Reading a nanobody's interface with a cupin protein

The starting design is a nanobody that sits against a cupin domain-containing protein from Phyllobacteriaceae, using all three CDR loops and part of its framework.

Target: MTATEQFIVEDGPYALWSPARIEDMQANIWSGKVGTVLVSETETFRVWHISIAPGERLPFHRHVLDYFWTVLSNGRARSHYEGGAVRETTYCAGDTRHFSFAPGEHMVHDLENVGDETLVFVTVEMKAGKNAPLAL

Starting nanobody: QVKLQESGGGLVQPGGSLRLSCASSVPINTLLRMGWYRQAPGKQRELVAGIFRGGLTFYADSVKGRFTISRDDAKNTVFLQMNSLTTEDTAVYYCNANLGKGILSTDYWGQGTQVTVSS

The predicted pose of the binder on its target:
């Protein structure tokens, strides 16, 4: 079974966001901390582990590097995006997704665990590419 | 492709005011957000203020209460009103715009306008 996603809100004025979520986005719009723990870094890669308990969230962060994740757990998450979009994703353990960015392109979002299992990912960023890595 | 042109920079005494303008080549109601960043010599570029398409604004702590960002959709222009200026505000000020497509965004930058606060 592969991960599936559904937009709750495709674009919007943030009317349903809590003040705390808005404040977190504003504080972290340039944050390159795309995971819970940076576990390895070389000249070419950054490797992150993500672990999010039920009801917890990974704060807003900015993706600028090509990357992929592999999810190691089943679960459901909700992501809020810089533009106001809200998307839910259902994950199946072993699912893997790749993302690439054109020059100057980015994605800013959070990740909230809305399921009853701990969400666990490995995320690998490739530092050689079209955009410079963000400082940590 | 979004082209941004800043204007309104200059020399001003401490305690004075300036108003920066940023004209966009595209309707600003099609942009996710616009904002102002600044860079002083030897320092990294830092956020000053931003305004989202829906009107949500945000400011760096160092300028809260002194600077106000606003927009005029009819003129495709974003403004930064800067009051109570100090020498710490001296920098090149850059206009920034974000064109959003779904969950992705692209940053566009102007060429900058110099603000110098000096007696």
């Amino acid at each position: 079974m592969t991960a599936t996603e559904q937009f709750i809100v495709e674009d919007g004025p943030y009317a349903l966001w809590s003040p705390a979520r808005i404040e977190d986005m504003q504080a972290n719009i340039w944050s390159g901390k795309v995971g819970t723990v940076l576990v390895s870094e070389t000249e070419t890669f950054r490797v992150w582990h993500i672990s999010i308990a039920p009801g917890e969230r990974l704060p807003f962060h900015r993706h600028v590097l090509d990357y992929f994740w592999t999810v190691l757990s089943n679960g459901r998450a909700r992501s809020h995006y810089e533009g106001g979009a809200v998307r839910e994703t259902t994950y199946c353990a072993g699912d893997t997704r790749h993302f690439s960015f054109a020059p100057g392109e980015h994605m800013v979002h959070d990740l909230e665990n809305v399921g009853d299992e701990t969400l666990v990912f490995v995320t690998v960023e490739m530092k050689a590419g079209k955009n410079a890595p963000l400082a940590l | 492709q979004v082209k941004l042109q800043e204007s309104g920079g200059g020399l001003v005494q401490p305690g004075g005011s300036l108003r920066l303008s940023c004209a966009s080549s595209v309707p600003i109601n099609t942009l996710l957000r616009m904002g102002w960043y600044r860079q002083a010599p030897g320092k990294q570029r830092e956020l000053v203020a931003g305004i989202f398409r829906g009107g949500l604004t945000f400011y760096a702590d160092s300028v809260k209460g002194r600077f106000t960002i606003s927009r005029d959709d009819a003129k495709n222009t974003v403004f930064l009103q800067m009051n109570s200026l100090t020498t710490e505000d001296t920098a090149v000020y850059y206009c920034n715009a974000n064109l959003g497509k779904g969950i992705l965004s692209t940053d566009y930058w102007g060429q900058g306008t110099q603000v110098t606060v000096s007696s």

Numbering is sequential along each chain. CDR3 runs beside the target strand holding E105, H106 and M107. CDR2 lies against the target's Y14 and helical residues I22, M25 and Q26, CDR1 meets target E82, and the framework covers target W30. Nothing here is measured in a laboratory: the structures and the verdict on each change are computed.

Each mutant is made from the running best. Replacements are always in the nanobody, and the residues they contact are the target's.

1. The replacements are T57->A in CDR2 and L104->D in CDR3. T57 has a backbone hydrogen bond with Q26, and L104 rests against F101, E105 and M107. Is this mutant predicted to bind less well than the running best? Result: Yes, far less well, so the starting design stays. The mutant cannot be placed reliably on the target. Aspartate would bring negative charge near target E105 and remove a hydrophobic contact, though T57->A may contribute.

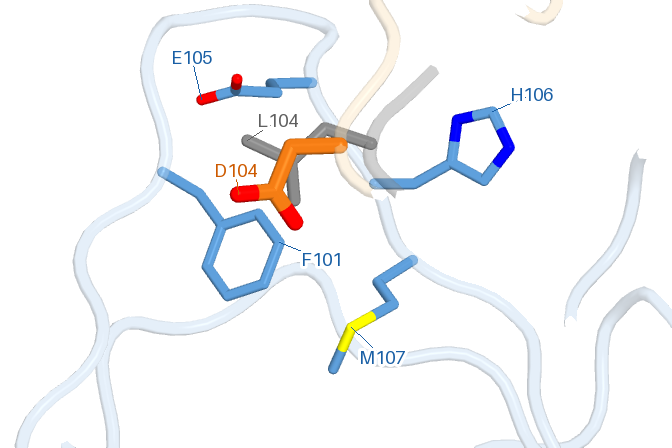
L104->D beside F101, E105, H106 and M107, with the old side chain gray, the new one orange and the target's residues blue. Throughout, dashed lines are the polar contacts of just the one model drawn; the text follows the consensus of the predictions, so the two can differ.

2. CDR3 receives G100->L, I103->V and L104->R. G100 has no lasting contact, I103 touches F7, Y81, R87 and M107, and L104 touches F101, E105 and M107. Do these leave predicted binding better or worse? Result: Better, and this becomes the running best. L100 reaches G83, while V103 keeps only Y81. R104 still lies along F101 and E105, adding a salt bridge to E105 and a hydrogen bond to the S100 backbone. Arginine's long stem and positive tip plausibly suit this partly hydrophobic, partly acidic patch, but no replacement is tested alone.

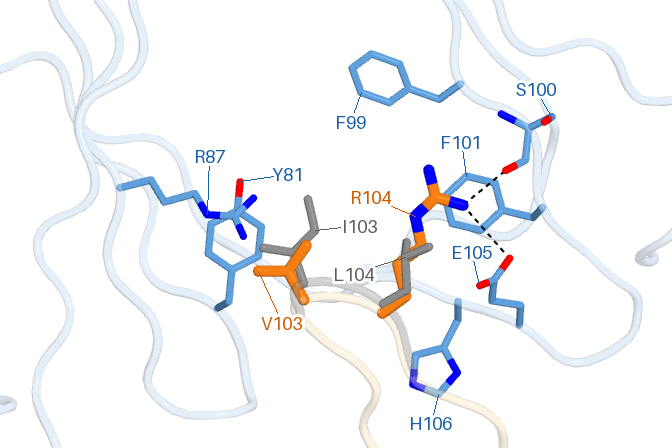
L104->R and I103->V, with target residues including Y81, R87, S100, F101 and E105.

3. CDR3 receives V103->I, R104->G and S105->K. V103 touches Y81, R104 pairs with E105, and S105 hydrogen-bonds to E82 and, backbone to backbone, to H106. What is the predicted consequence for target engagement? Result: Probably much weaker engagement, and the running best stands. No dependable bound structure emerges. Glycine gives up arginine's side-chain contacts and lysine may crowd the strand pairing; isoleucine, present at the start, is less suspect.

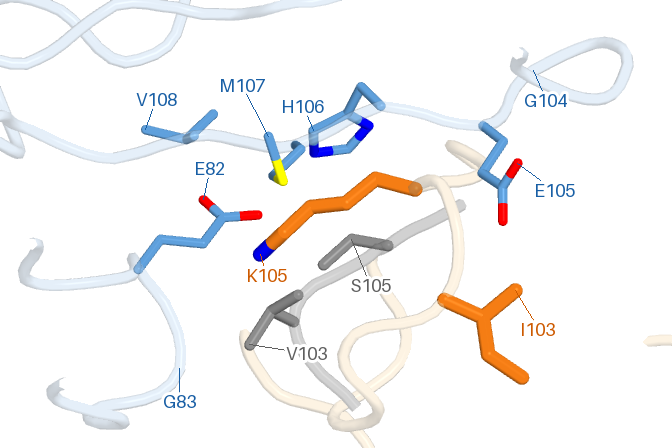
S105->K and V103->I in an overlay of the two designs, near target E82, E105, H106 and M107.

4. The replacements are L56->Y in CDR2 and D107->L in CDR3. L56 leans on I22, while D107 forms a salt bridge with R62 and a hydrogen bond with H106. Are they predicted to help, hurt or be neutral? Result: They hurt badly and are dropped. Y56 still meets I22, and L107 lies against W30 and H106. Hydrophobic contact probably cannot make up for leaving target R62 without its charged partner, although the tyrosine may also cost something.

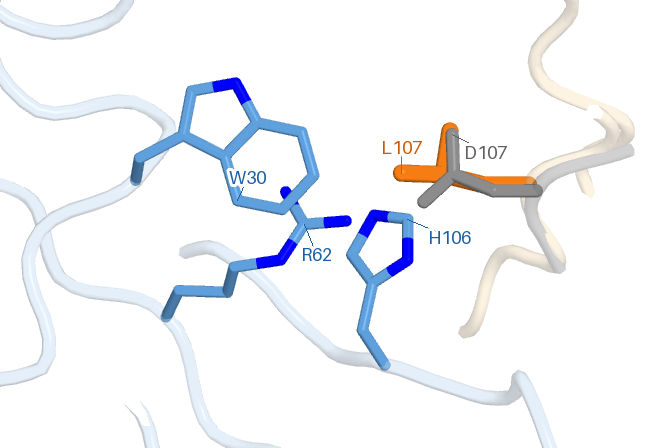
D107->L with target W30, R62 and H106.

5. CDR3 receives V103->I and S105->G. V103 touches Y81, and S105 bonds to E82 and H106. Relative to the running best, is the mutant predicted to be tighter or looser? Result: Neither; predicted affinity is about equal, and the running best is kept. I103 touches M107 as well as Y81. G105 loses the E82 bond but keeps the backbone pairing with H106, suggesting that the main chain matters more here than serine's hydroxyl.

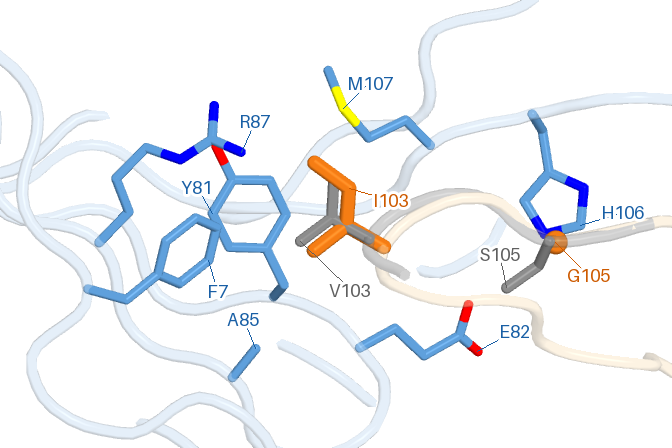
V103->I and S105->G, with target residues including Y81, E82, H106 and M107.

6. CDR3 receives L100->Q and D107->R. L100 sits on G83, and D107 engages R62 and H106. Is this mutant predicted to bind less well than the running best? Result: Yes, far less well, and it is discarded. Its position on the target is uncertain. Reversing the charge would set arginine against target R62, a likely source of repulsion, though the glutamine's effect cannot be separated out.

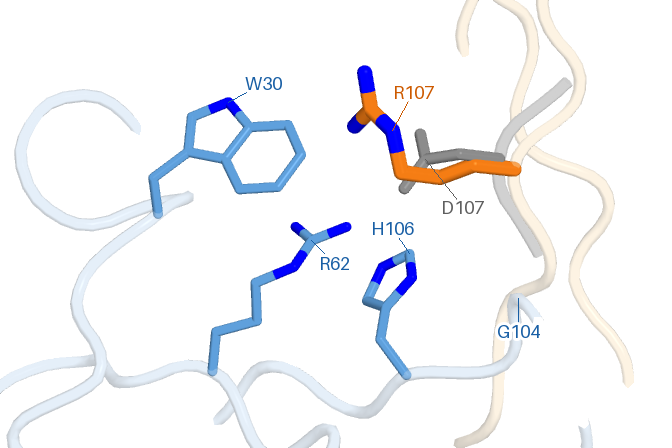
D107->R with target W30, R62, G104 and H106.

7. The replacements are L56->W in CDR2, with N98->A and L100->F in CDR3. L56 touches I22, N98 hydrogen-bonds to H106, and L100 touches G83. Is predicted binding better or worse? Result: Worse, so the running best stays. W56 spans Y14 and I22, F100 remains on G83, and A98 has no lasting contact. The nanobody's F58 gives up I29. The larger rings may disturb neighbouring packing, but the contacts do not settle the cause.

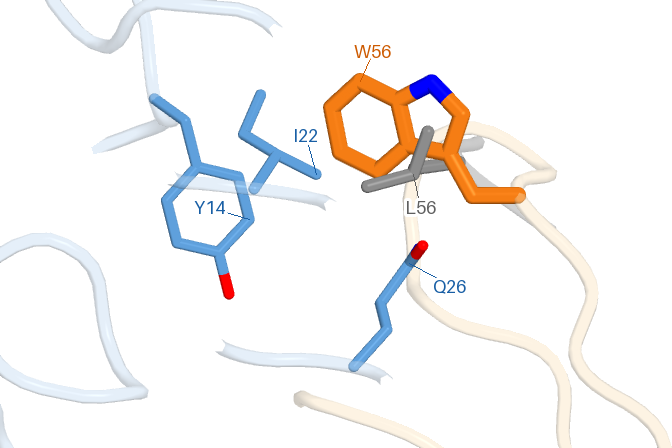
L56->W with target Y14, I22 and Q26.

8. The replacements are L56->N in CDR2 and S105->L in CDR3. L56 rests on I22, and S105 bonds to E82 and H106. What should happen to target engagement? Result: Probably much weaker engagement, and neither is kept. N56 leaves I22. L105 retains backbone pairing with H106 but presses against E82 instead of bonding to it. The nanobody's F52 and F58 lose M25 and Q26 respectively. Lost hydrophobic contact at 56 and extra bulk at 105 could both contribute.

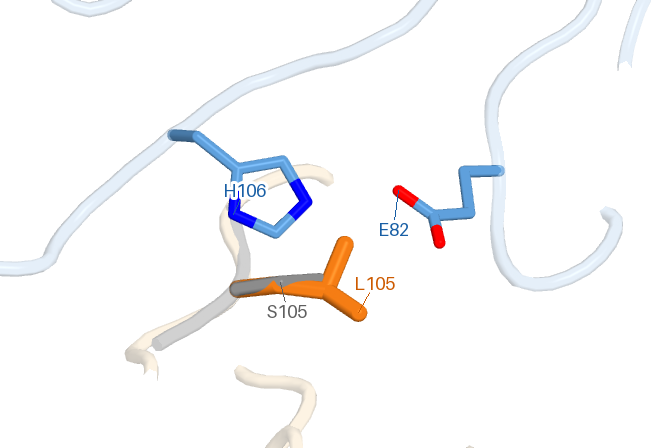
S105->L with target E82 and H106.

9. Each CDR changes, with L32->Y, L56->T and S105->T. L32 touches E82 and G83, L56 touches I22, and S105 bonds to E82 and H106. Is the set predicted to help, hurt or be neutral? Result: It hurts badly and is dropped. Y32 hydrogen-bonds to Y14 and the G83 backbone, and T105 preserves serine's bonds. However, T56 loses I22, and framework Y37 loses its hydrogen bond to W30. The added polar contacts apparently fail to offset losses elsewhere.

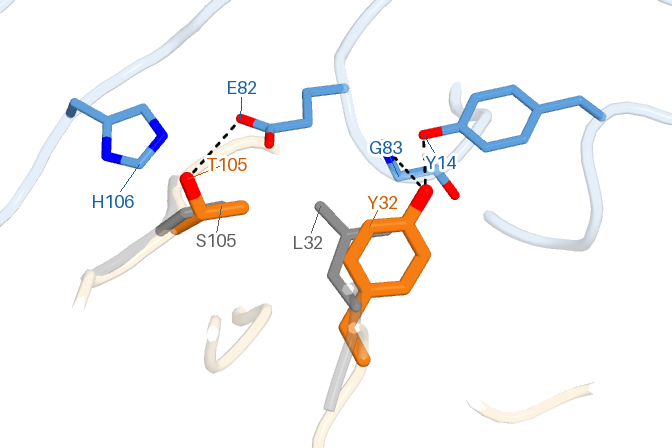
S105->T and L32->Y with target Y14, E82, G83 and H106.

10. The replacements are R33->S in CDR1 and S105->A in CDR3. R33 touches I29 and forms a salt bridge with E82, while lying near the positive R62. S105 bonds to E82 and H106. Is the mutant predicted to be tighter or looser? Result: Tighter, and it becomes the running best. S33 makes no lasting contact, and A105 keeps the H106 backbone pairing while losing the E82 bond. Relief of repulsion from target R62 may outweigh the lost salt bridge, though alanine may share the credit.

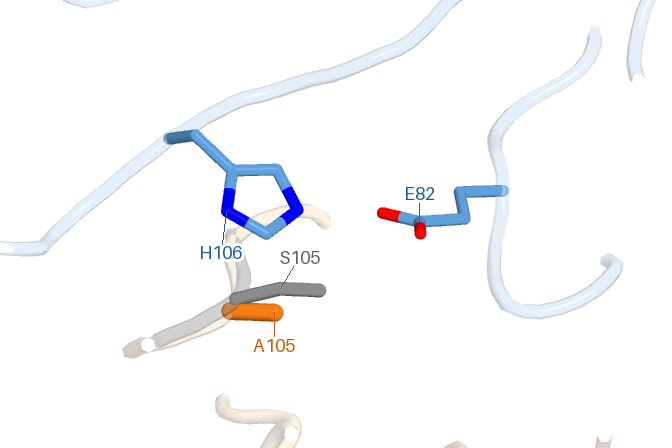
S105->A with target E82 and H106.

11. The replacements are L32->N in CDR1 and R53->Y in CDR2. L32 lies against E82, and R53 forms a salt bridge with D11. Is this mutant predicted to bind less well than the running best? Result: Yes, less well, so it is set aside. N32 hydrogen-bonds to Y14 and Y53 touches P13, while the nanobody's T57 loses its Q26 bond. The new contacts seem a poor exchange for leucine's packing and the charge pair.

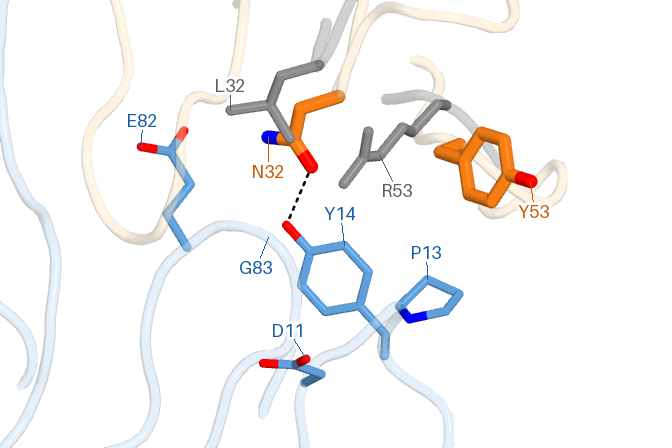
L32->N and R53->Y with target D11, P13, Y14, E82 and G83.

12. The replacements are F58->K in CDR2, with N98->A and V103->I in CDR3. F58 covers Q26 and I29, N98 only grazes H106, and V103 touches Y81 and M107. Is predicted binding better or worse? Result: Neither; it looks about equal, and the running best is kept. K58 holds Q26 but not I29, while A98 and I103 repeat their predecessors' contacts. Lysine's aliphatic stem may partly stand in for the ring in this setting.

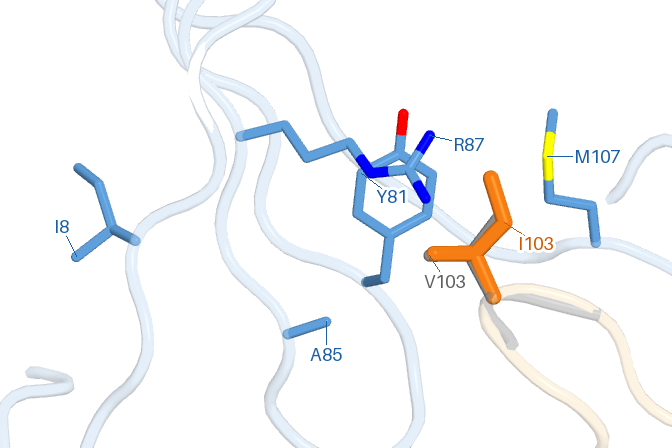
V103->I with target I8, Y81, A85, R87 and M107.

13. The replacements are L32->M in CDR1 and R53->L in CDR2. L32 touches E82, and R53 pairs with D11. What is the predicted effect on target engagement? Result: Probably weaker engagement, and both are dropped. M32 touches E82 and G83, L53 finds no lasting partner, and the nanobody's T57 again loses Q26. Since methionine preserves the packing, removing arginine is the likelier cause, consistent with mutant 11.

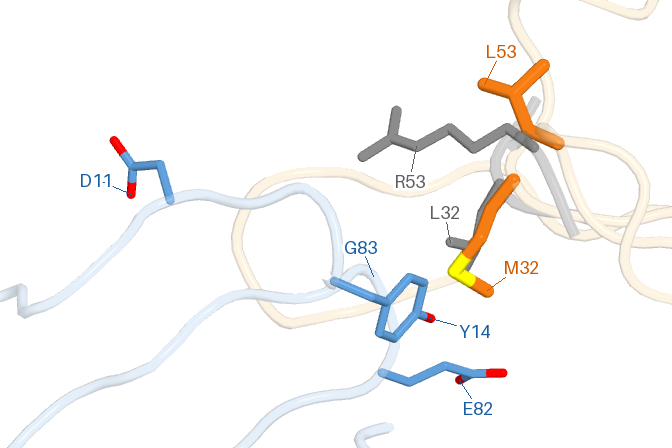
L32->M and R53->L with target D11, Y14, E82 and G83.

14. The replacements are F52->N in CDR2 and N98->S in CDR3. F52 lies against Y14, I29 and E82, and N98 skims H106. Are they predicted to help, hurt or be neutral? Result: They help, giving a new running best. N52 hydrogen-bonds to Y14, while S98 still only skims H106. Framework Y37 loses its hydrogen bond to W30. A small polar residue may fit between target Y14 and E82 better than a ring, though the two replacements are not separated.

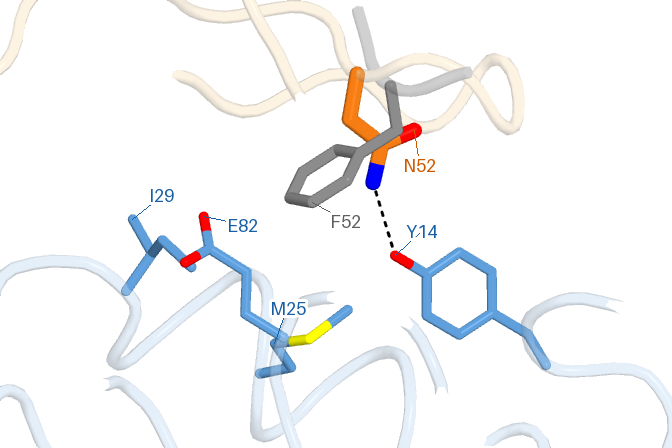
F52->N with target Y14, M25, I29 and E82.

15. The replacements are S33->G in CDR1 and L56->R in CDR2. S33 just brushes E82, and L56 rests on Y14 and I22. Is the mutant predicted to be tighter or looser? Result: Much looser, so the running best stands. The nanobody shifts, with G33 out of contact and R56 lying against Q26 and bonding to its backbone. The nanobody's N52, R53 and T57 lose their hydrogen bonds to Y14, G83 and Q26. Arginine probably suits leucine's hydrophobic site poorly, and glycine may loosen CDR1.

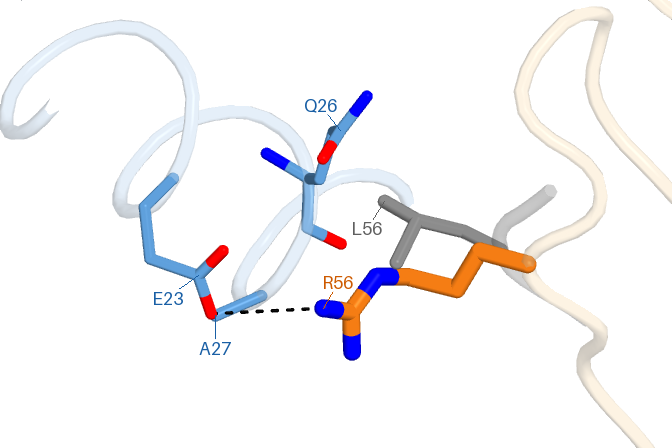
L56->R in an overlay of the two designs, with target E23, Q26 and A27.

16. The replacements are F58->K in CDR2 and S98->A in CDR3. F58 covers M25, Q26 and I29, and S98 grazes H106. Is this mutant predicted to bind less well than the running best? Result: Yes, far less well, and it is discarded. K58 meets only Q26, bonding to its backbone, and A98 still grazes H106. The nanobody's N52 and L56 lose Y14, and R53 loses G83. Mutant 12 tolerated K58 and A98, but it had F52 and I103. Perhaps the ring at 58 matters more once the one at 52 is gone.

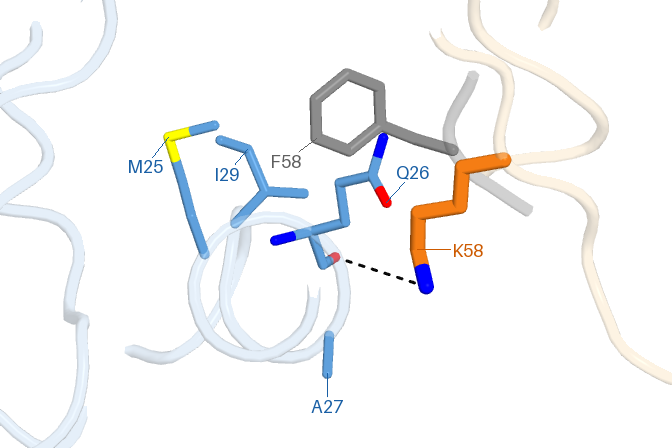
F58->K with target M25, Q26, A27 and I29.

17. The replacements are L32->H in CDR1 and V103->N in CDR3. L32 touches E82, and V103 sits against Y81 and R87. Is predicted binding better or worse? Result: Much worse, and neither is kept. H32 moves to G83, N103 retains only Y81, and the nanobody's N52, R53 and T57 lose their hydrogen bonds. Both positions probably prefer nonpolar side chains, although either replacement could drive the loss.

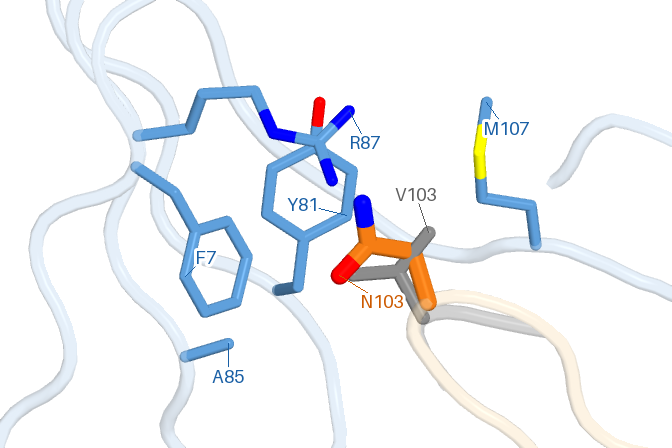
V103->N with target F7, Y81, A85, R87 and M107.

The overall best is mutant 14, carrying R33->S, F52->N, N98->S, G100->L, I103->V, L104->R and S105->A. It has a confidently modelled interface and is predicted to bind far better than the starting design.

Final nanobody: QVKLQESGGGLVQPGGSLRLSCASSVPINTLLSMGWYRQAPGKQRELVAGINRGGLTFYADSVKGRFTISRDDAKNTVFLQMNSLTTEDTAVYYCNASLLKGVRATDYWGQGTQVTVSS

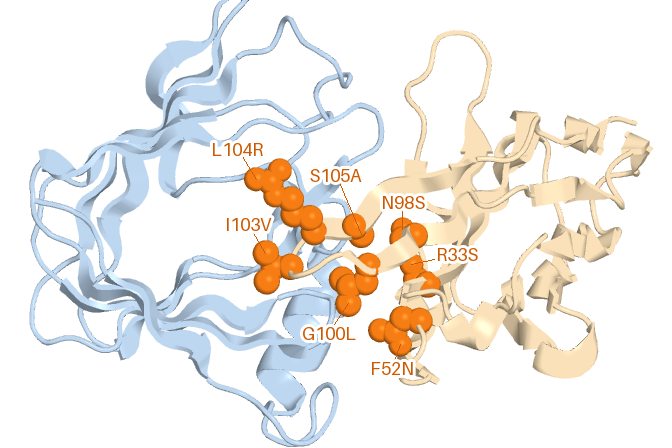
The final complex, with the target pale blue, the nanobody pale orange and the side chains that differ from the start as orange spheres.

Because replacements come in groups, what this target wants is partly inferred. In CDR3, the predictions favor arginine at 104 against target F101 and E105, and aspartate at 107 against target R62 and H106. They favor a small residue at 105, whose backbone pairs with H106, valine or isoleucine at 103 against Y81, and leucine at 100 against G83.

In CDR2, they favor leucine at 56 on target Y14 and I22, phenylalanine at 58 over M25, Q26 and I29, and asparagine at 52 bonding to Y14. Arginine is preferred at 53, where it reaches D11 or the G83 backbone, and T57 holds Q26 through a backbone bond. CDR1 does best with leucine at 32 beside target E82 and serine at 33, while framework Y37 and L47 cover target W30.

The predictions argue against positive charge near target R62, aspartate or glycine at 104, bulk at 105, and polar or oversized residues at 32 and 56. They also caution against accepting a new hydrogen bond at the cost of the surrounding packing.